# Reshaping a minibinder against a DUF458 domain-containing protein

The target is a DUF458 domain-containing protein from Candidatus Roizmanbacteria.

Target sequence: MIYHSPTHGKVSFEELKKIVHDYMADDKLAKYEIVVGSDSQKTEKNQYDFISALIVHRVGGGGIYFWKRQIIKRTVGLKERIYLEATMSLATSEHFLTFFRENGIAKYDIQIHVDIGHKGKTREMISEVVSMIRANGYDIRIKPESYGASKVADKYT

Starting binder sequence: DDEIFNIKNNPAAVFKIGYRLLMENDNELIEQFIRVVAKKAVRGGASNIISVAYGALLELGRDDFLELYEKMVEEEEEEEEEKKQ

The predicted pose of the binder on its target:
Amino acid sequence: MIYHSPTHGKVSFEELKKIVHDYMADDKLAKYEIVVGSDSQKTEKNQYDFISALIVHRVGGGGIYFWKRQIIKRTVGLKERIYLEATMSLATSEHFLTFFRENGIAKYDIQIHVDIGHKGKTREMISEVVSMIRANGYDIRIKPESYGASKVADKYT
Amino acid sequence: DDEIFNIKNNPAAVFKIGYRLLMENDNELIEQFIRVVAKKAVRGGASNIISVAYGALLELGRDDFLELYEKMVEEEEEEEEEKKQ
């Protein structure tokens, strides 16, 4: 899986781990939060682009982030988009879990952001998606606290 | 075996078990997993389960199993429609 960094361009899984390790080592006294989120957009009649972001947030400061893109070449309904976004975020978190544990970050310190809220068309899904994320051991944020993958760059750069 | 594939309408369990099997990269177990999920999710009307398994397959880049899974889901849907007729 290829990731992207605004400052390093395309990065491999191993390069990403080294960048994050060095970032946290640069300020070992800081508290770090991991935020994972996914977002999707319809780009053509039968094509949806899914973006997943991994954010290493230095509490009280800035952060660094990485993102990946996956393309689905079919119609994807609203409920399926939410389940896919949640699943992609879970998968991304699981992919880095061993690395984060080795760097002193517990699973419950990893937040998954899902773009659902009490005021939207997807509000009926809140209970099940929250349960799905928490049952896998992760903390969750929904609207208005969530900020989705597409807005990650503007928030932490 | 049966414990791994004893999945009811539980998207958290589908993800947890599916992701572990896919990471272990055992083709025979992966094929059994997607067959069980396709059958149970379609028969139970659980579109959430269908979507979660799809997402897991897509994330791990196993396009071969993704195509097989899609075919299995379509076949189960056709069988369920024939039962209603």

All structures and outcomes here are computed rather than measured, so real binding may differ.

## Helix 3 and its neighbors

The first variant makes the replacement E59T in binder helix 3, where E59 forms a salt bridge with target K68 and rests against target M88 and A91. I'd call E59T a loser for predicted binding, so the starting design stays. Threonine keeps both packing contacts but not the bridge, and binder A12 loses its backbone hydrogen bond to target N136. With little to offset it, the lost charge pair probably contributes to the drop.

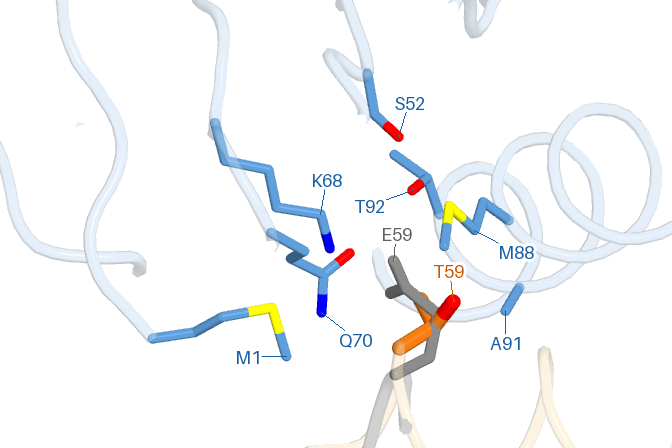
E59T beside target K68, M88 and A91, with the old side chain gray, the new one orange and target residues blue. In every panel, a dashed line is a polar contact in that particular model; only those that persist from model to model count as bonds in the text.

Next come N48L, L58F and E59R together. Binder N48 touches target Y83 and hydrogen-bonds to target E128, L58 meets target I72, and E59 pairs with target K68. In the model, this trio likely disfavors complex formation by a wide margin. The binder shifts: L48 loses the hydrogen bond, F58 moves to target K68, Q70 and M88, and R59 pairs with target E94. Reversing the charge beside a lysine may drive the rearrangement, though the replacements cannot be separated.

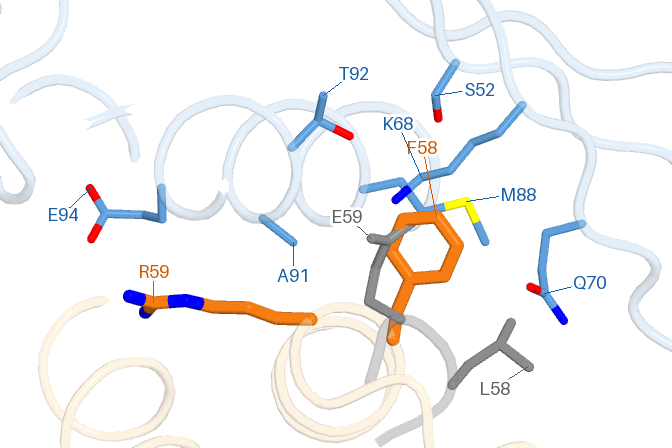
E59R and L58F near target K68, Q70, M88 and E94.

Another variant combines F15L, N48Y and E70D. In binder helix 1, F15 nestles among target T87, L90, A91, E94 and N136. Binder N48 contacts target Y83 and E128, while E70 in helix 4 grazes target R74. Predicted target engagement falls far below that of the best design so far. The model cannot place the binder reliably, so new contacts are unknown. One possibility is that leucine underfills the ring's space.

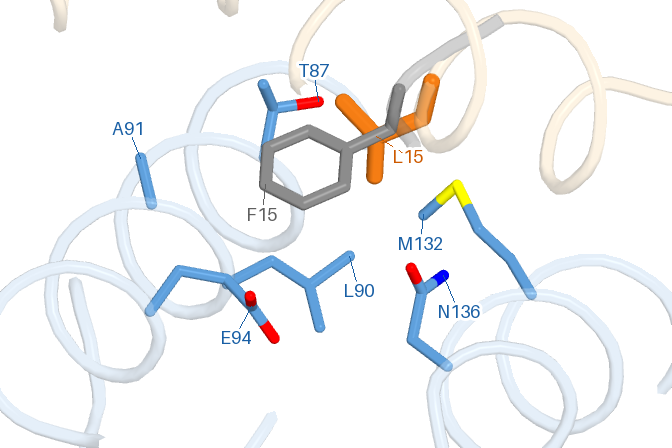
F15L among target T87, L90, A91, E94 and N136.

Y54E changes a helix 3 tyrosine that lies against target R74. I'd call it a heavy loser for predicted binding. No dependable arrangement of the complex emerges. Glutamate might seem a natural partner for arginine, but the ring's broad packing surface probably matters more here.

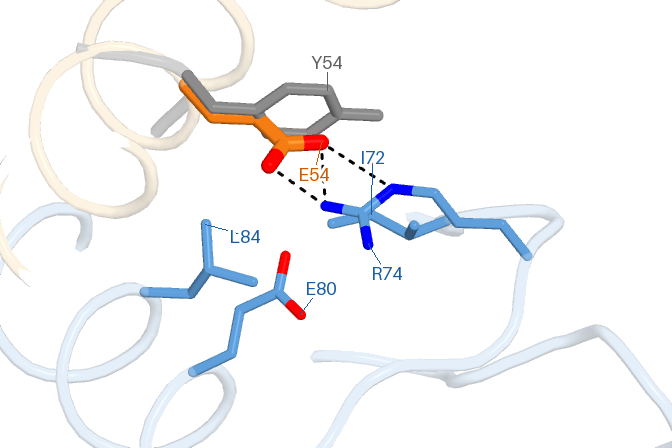
Y54E near target I72, R74, E80 and L84.

N48V, Y54L and L58H alter the helix 3 contacts with target Y83 and E128, R74, and I72, respectively. Together they are expected to disfavor complex formation strongly. The binder's placement becomes uncertain, perhaps because a hydrogen bond, an aromatic ring and an aliphatic contact disappear at once.

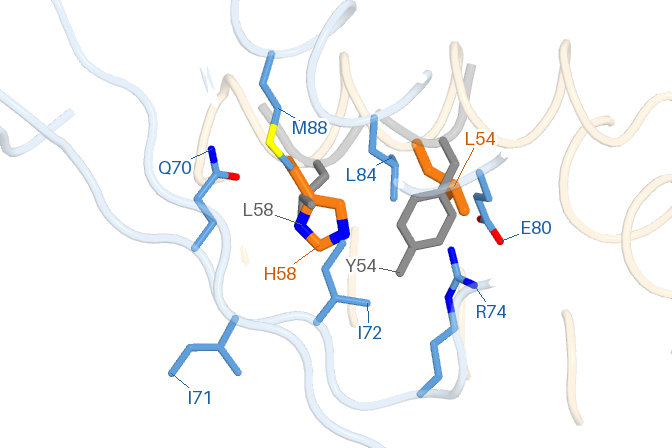
L58H and Y54L near target Q70, I72 and R74.

P11K, Y19H and E59S span helices 1 and 3. Binder P11 touches target E128 and M132, Y19 touches target A91 and E94, and E59 bridges to target K68. The computed effect on target engagement is a large reduction. There is no trustworthy structure to inspect, but weaker nonpolar packing may compound the missing salt bridge.

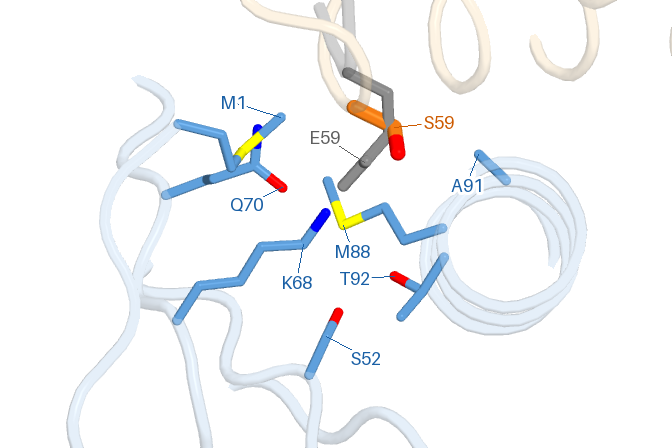
E59S beside target K68, M88 and A91.

L58Y enlarges the binder leucine resting on target I72. I'd call this one a loser for modelled binding. Tyrosine keeps that contact, reaches target Q70 and hydrogen-bonds to the backbone of target I71, while binder A12 loses its bond to target N136. The local contacts do not explain the drop, although a bulkier ring might disturb the fit elsewhere.

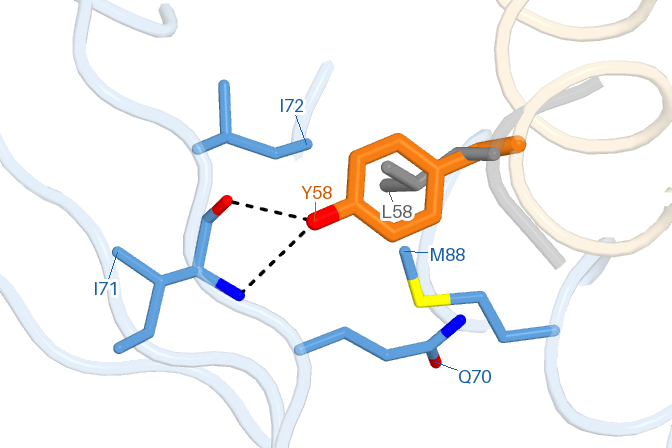
L58Y beside target Q70, I71 and I72.

F15Y, L58S and E59Q change the binder's ring near target L90 and A91, its leucine on target I72 and its partner for target K68. The prediction is that they greatly disfavor complex formation. The model finds no convincing placement. Extra polarity at two packing sites, together with the lost charge, could be responsible.

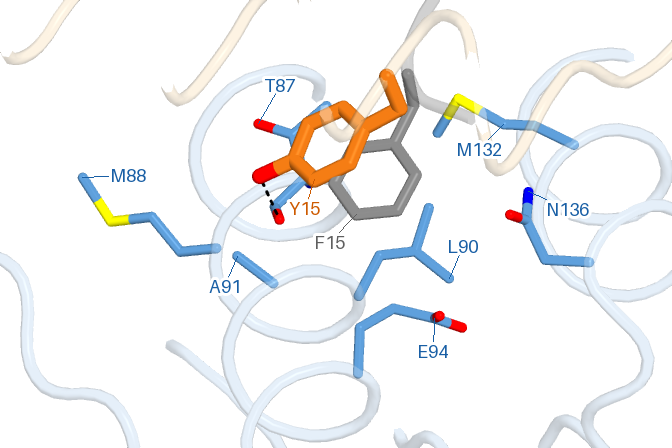
F15Y among target T87, L90, A91 and N136.

Y19N, N48Y and S51K follow. Binder Y19 lies against target A91 and E94, N48 against target Y83 and E128, and S51 against target E80. Expected target engagement is sharply reduced, leaving the starting sequence as the best design so far. The new contacts are unresolved, but two larger side chains may crowd helix 3 while helix 1 loses a ring.

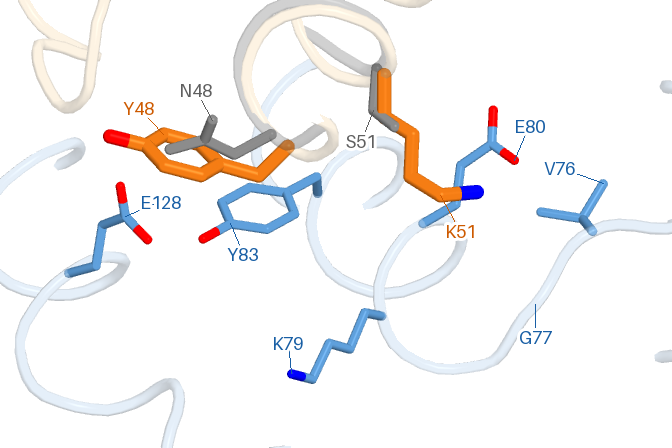
S51K and N48Y, laid onto the earlier design's pose, near target E80, Y83 and E128.

## Around target T87 and H95

A56L lengthens a helix 3 alanine that only brushes target T87. I'd call A56L a winner for predicted binding, and it is carried forward. Leucine now packs against that threonine, and binder P11 gains contact with target Y83. The larger nonpolar side chain probably fills space that alanine leaves open.

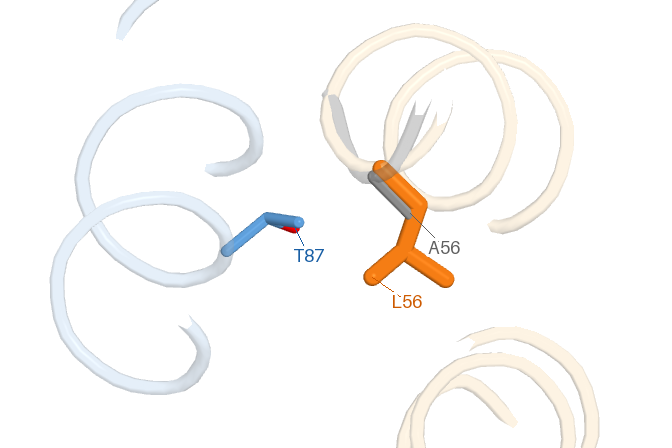
A56L beside target T87.

On this background, A12L, F15Y and K16S all change helix 1. Binder A12 touches target M132 and bonds through its backbone to target N136, F15 sits by target L90 and A91, and K16 skims target A135 and N136. According to the model, the set likely disfavors complex formation severely. Binder L12 reaches target A135 but loses the backbone bond, Y15 hydrogen-bonds to the backbone of target L90 and A91, and S16 has no lasting contact. The new bonds may not repay the cost of burying a hydroxyl and accommodating more bulk.

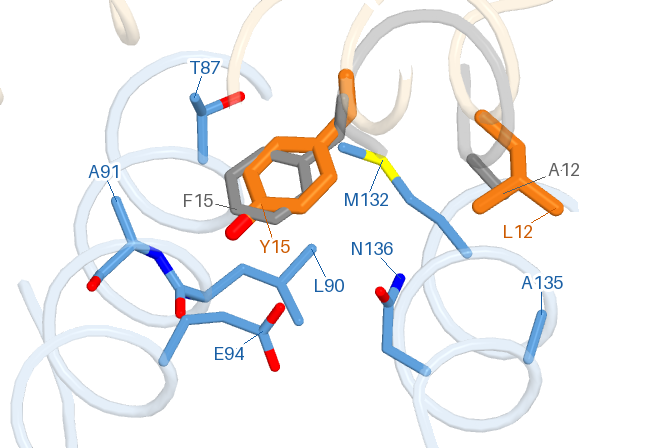
F15Y and A12L near target L90, A91, M132 and N136.

A12W, Y19R and E59W come next. Binder A12 contacts target M132 and N136, and E59 pairs with target K68. Binder Y19 touches target A91 and E94 and now also bonds to the backbone of target H95. Predicted engagement is reduced relative to the best design so far. Binder W12 moves to target A135, R19 bonds to the backbone of target E94, and W59 spreads across target M1, M88, A91 and H95. Binder Y54 leaves target R74, suggesting that the large side chains displace existing packing.

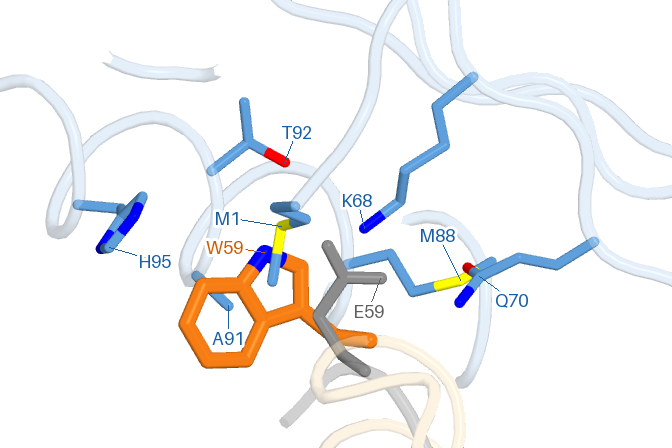
E59W among target M1, K68, M88, A91 and H95.

Y19F, A41G and E59T remove the hydroxyl from the ring near target H95, trim a helix 2 residue with no steady target contact, and replace the partner of target K68. I'd call the combination a winner for predicted binding, and all three join A56L. Binder F19 lies against target E94 and H95, G41 stays out of contact, and T59 touches target A91. Binder M23 gains target H95 and F99, although N48 loses its bond to target E128. Since E59T alone hurts the starting design, the new helix 1 packing may outweigh that cost, but no single replacement can take the credit.

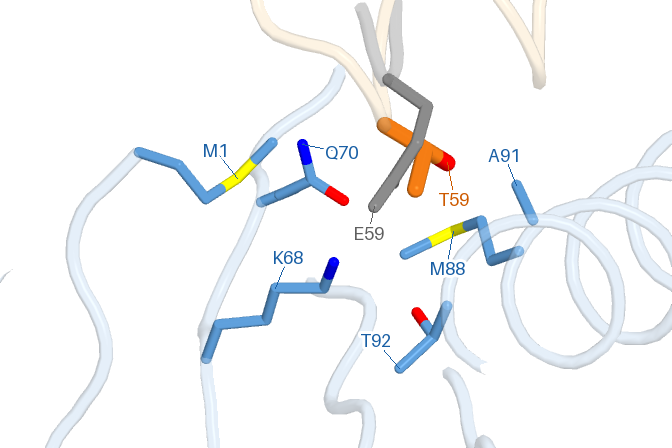
E59T near target K68, M88, A91 and T92.

## The target-facing side of helix 3

N9V, L22I and S51A change a loop residue and a helix 1 residue, neither in steady target contact, plus a serine that grazes target E80, Y83 and L84. In the model they likely leave complex formation about the same, and they are not kept. Binder A51 settles against target E80, Y54 reaches target L84, and E70 forms a salt bridge with target R74. These additions apparently bring little net benefit.

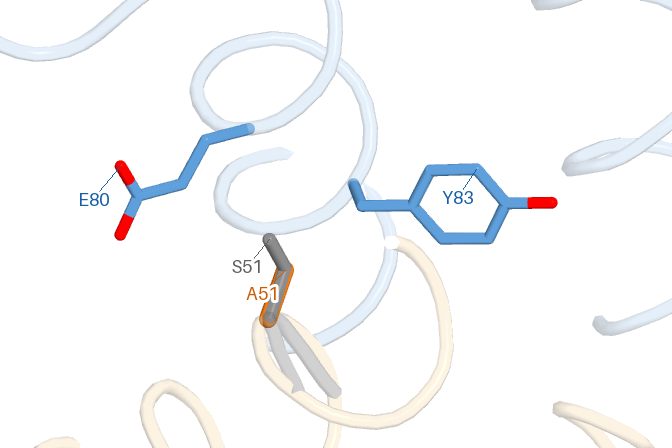
S51A beside target E80 and Y83.

T59Q extends the binder threonine that touches target A91. Computed engagement is comparable to that of the best design so far, so threonine stays. Glutamine hydrogen-bonds to target S52 and T92, makes a backbone hydrogen bond with target K68 and packs more widely. These polar bonds may merely replace bonds to water.

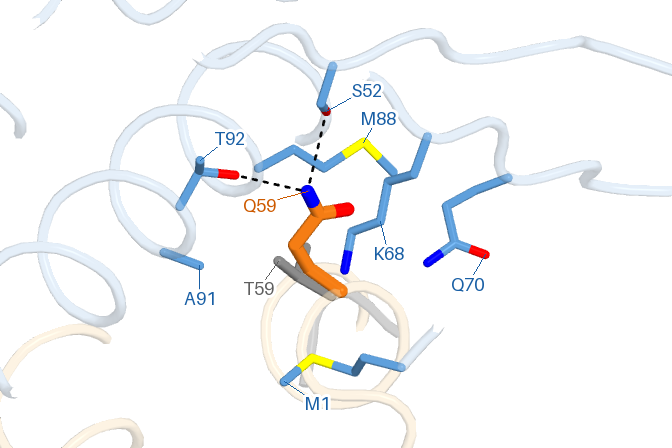
T59Q among target S52, K68, M88, A91 and T92.

V52A shortens the binder valine lying against target Y83. I'd call V52A a major loser for predicted binding. Alanine scarcely reaches target Y83 and T87, and binder F15 also loses contact with target T87. Valine's branched side chain probably supports packing shared by helices 1 and 3.

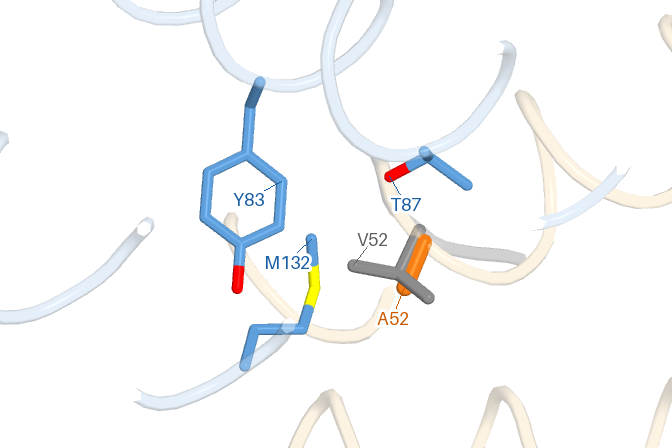
V52A near target Y83, T87 and M132.

## The whole interface

The best design overall carries Y19F, A41G, A56L and E59T. Its interface is confidently modelled, and its predicted binding is far better than the starting design's.

Final binder sequence: DDEIFNIKNNPAAVFKIGFRLLMENDNELIEQFIRVVAKKGVRGGASNIISVAYGLLLTLGRDDFLELYEKMVEEEEEEEEEKKQ

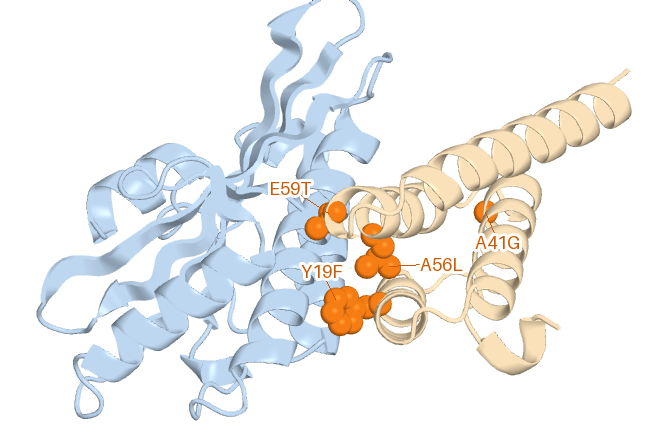
The whole final complex, with the target pale blue, the binder pale orange and side chains that differ from the start as orange spheres.

The predictions favor closely fitted, largely nonpolar packing from two binder helices. On helix 1, they favor phenylalanine at 15 against target T87, L90 and A91, with F19 and M23 around target H95 and compact P11 and A12 on target M132. This evidence comes from combined replacements.

On helix 3, single replacements support valine at 52 against target Y83, an aromatic ring at 54 against target R74, and leucine over tyrosine at 58 by target I72. They also favor leucine over alanine at 56, though its contact with target T87 is not prominent in the final model. Binder position 59 accepts threonine or glutamine in the final background, while glutamate does better than threonine in the starting one.

The predictions argue against shrinking binder V52, putting an acid at 54, or introducing several bulky or polar side chains at packing sites together. Extra hydrogen bonds alone are a poor guide to better predicted binding.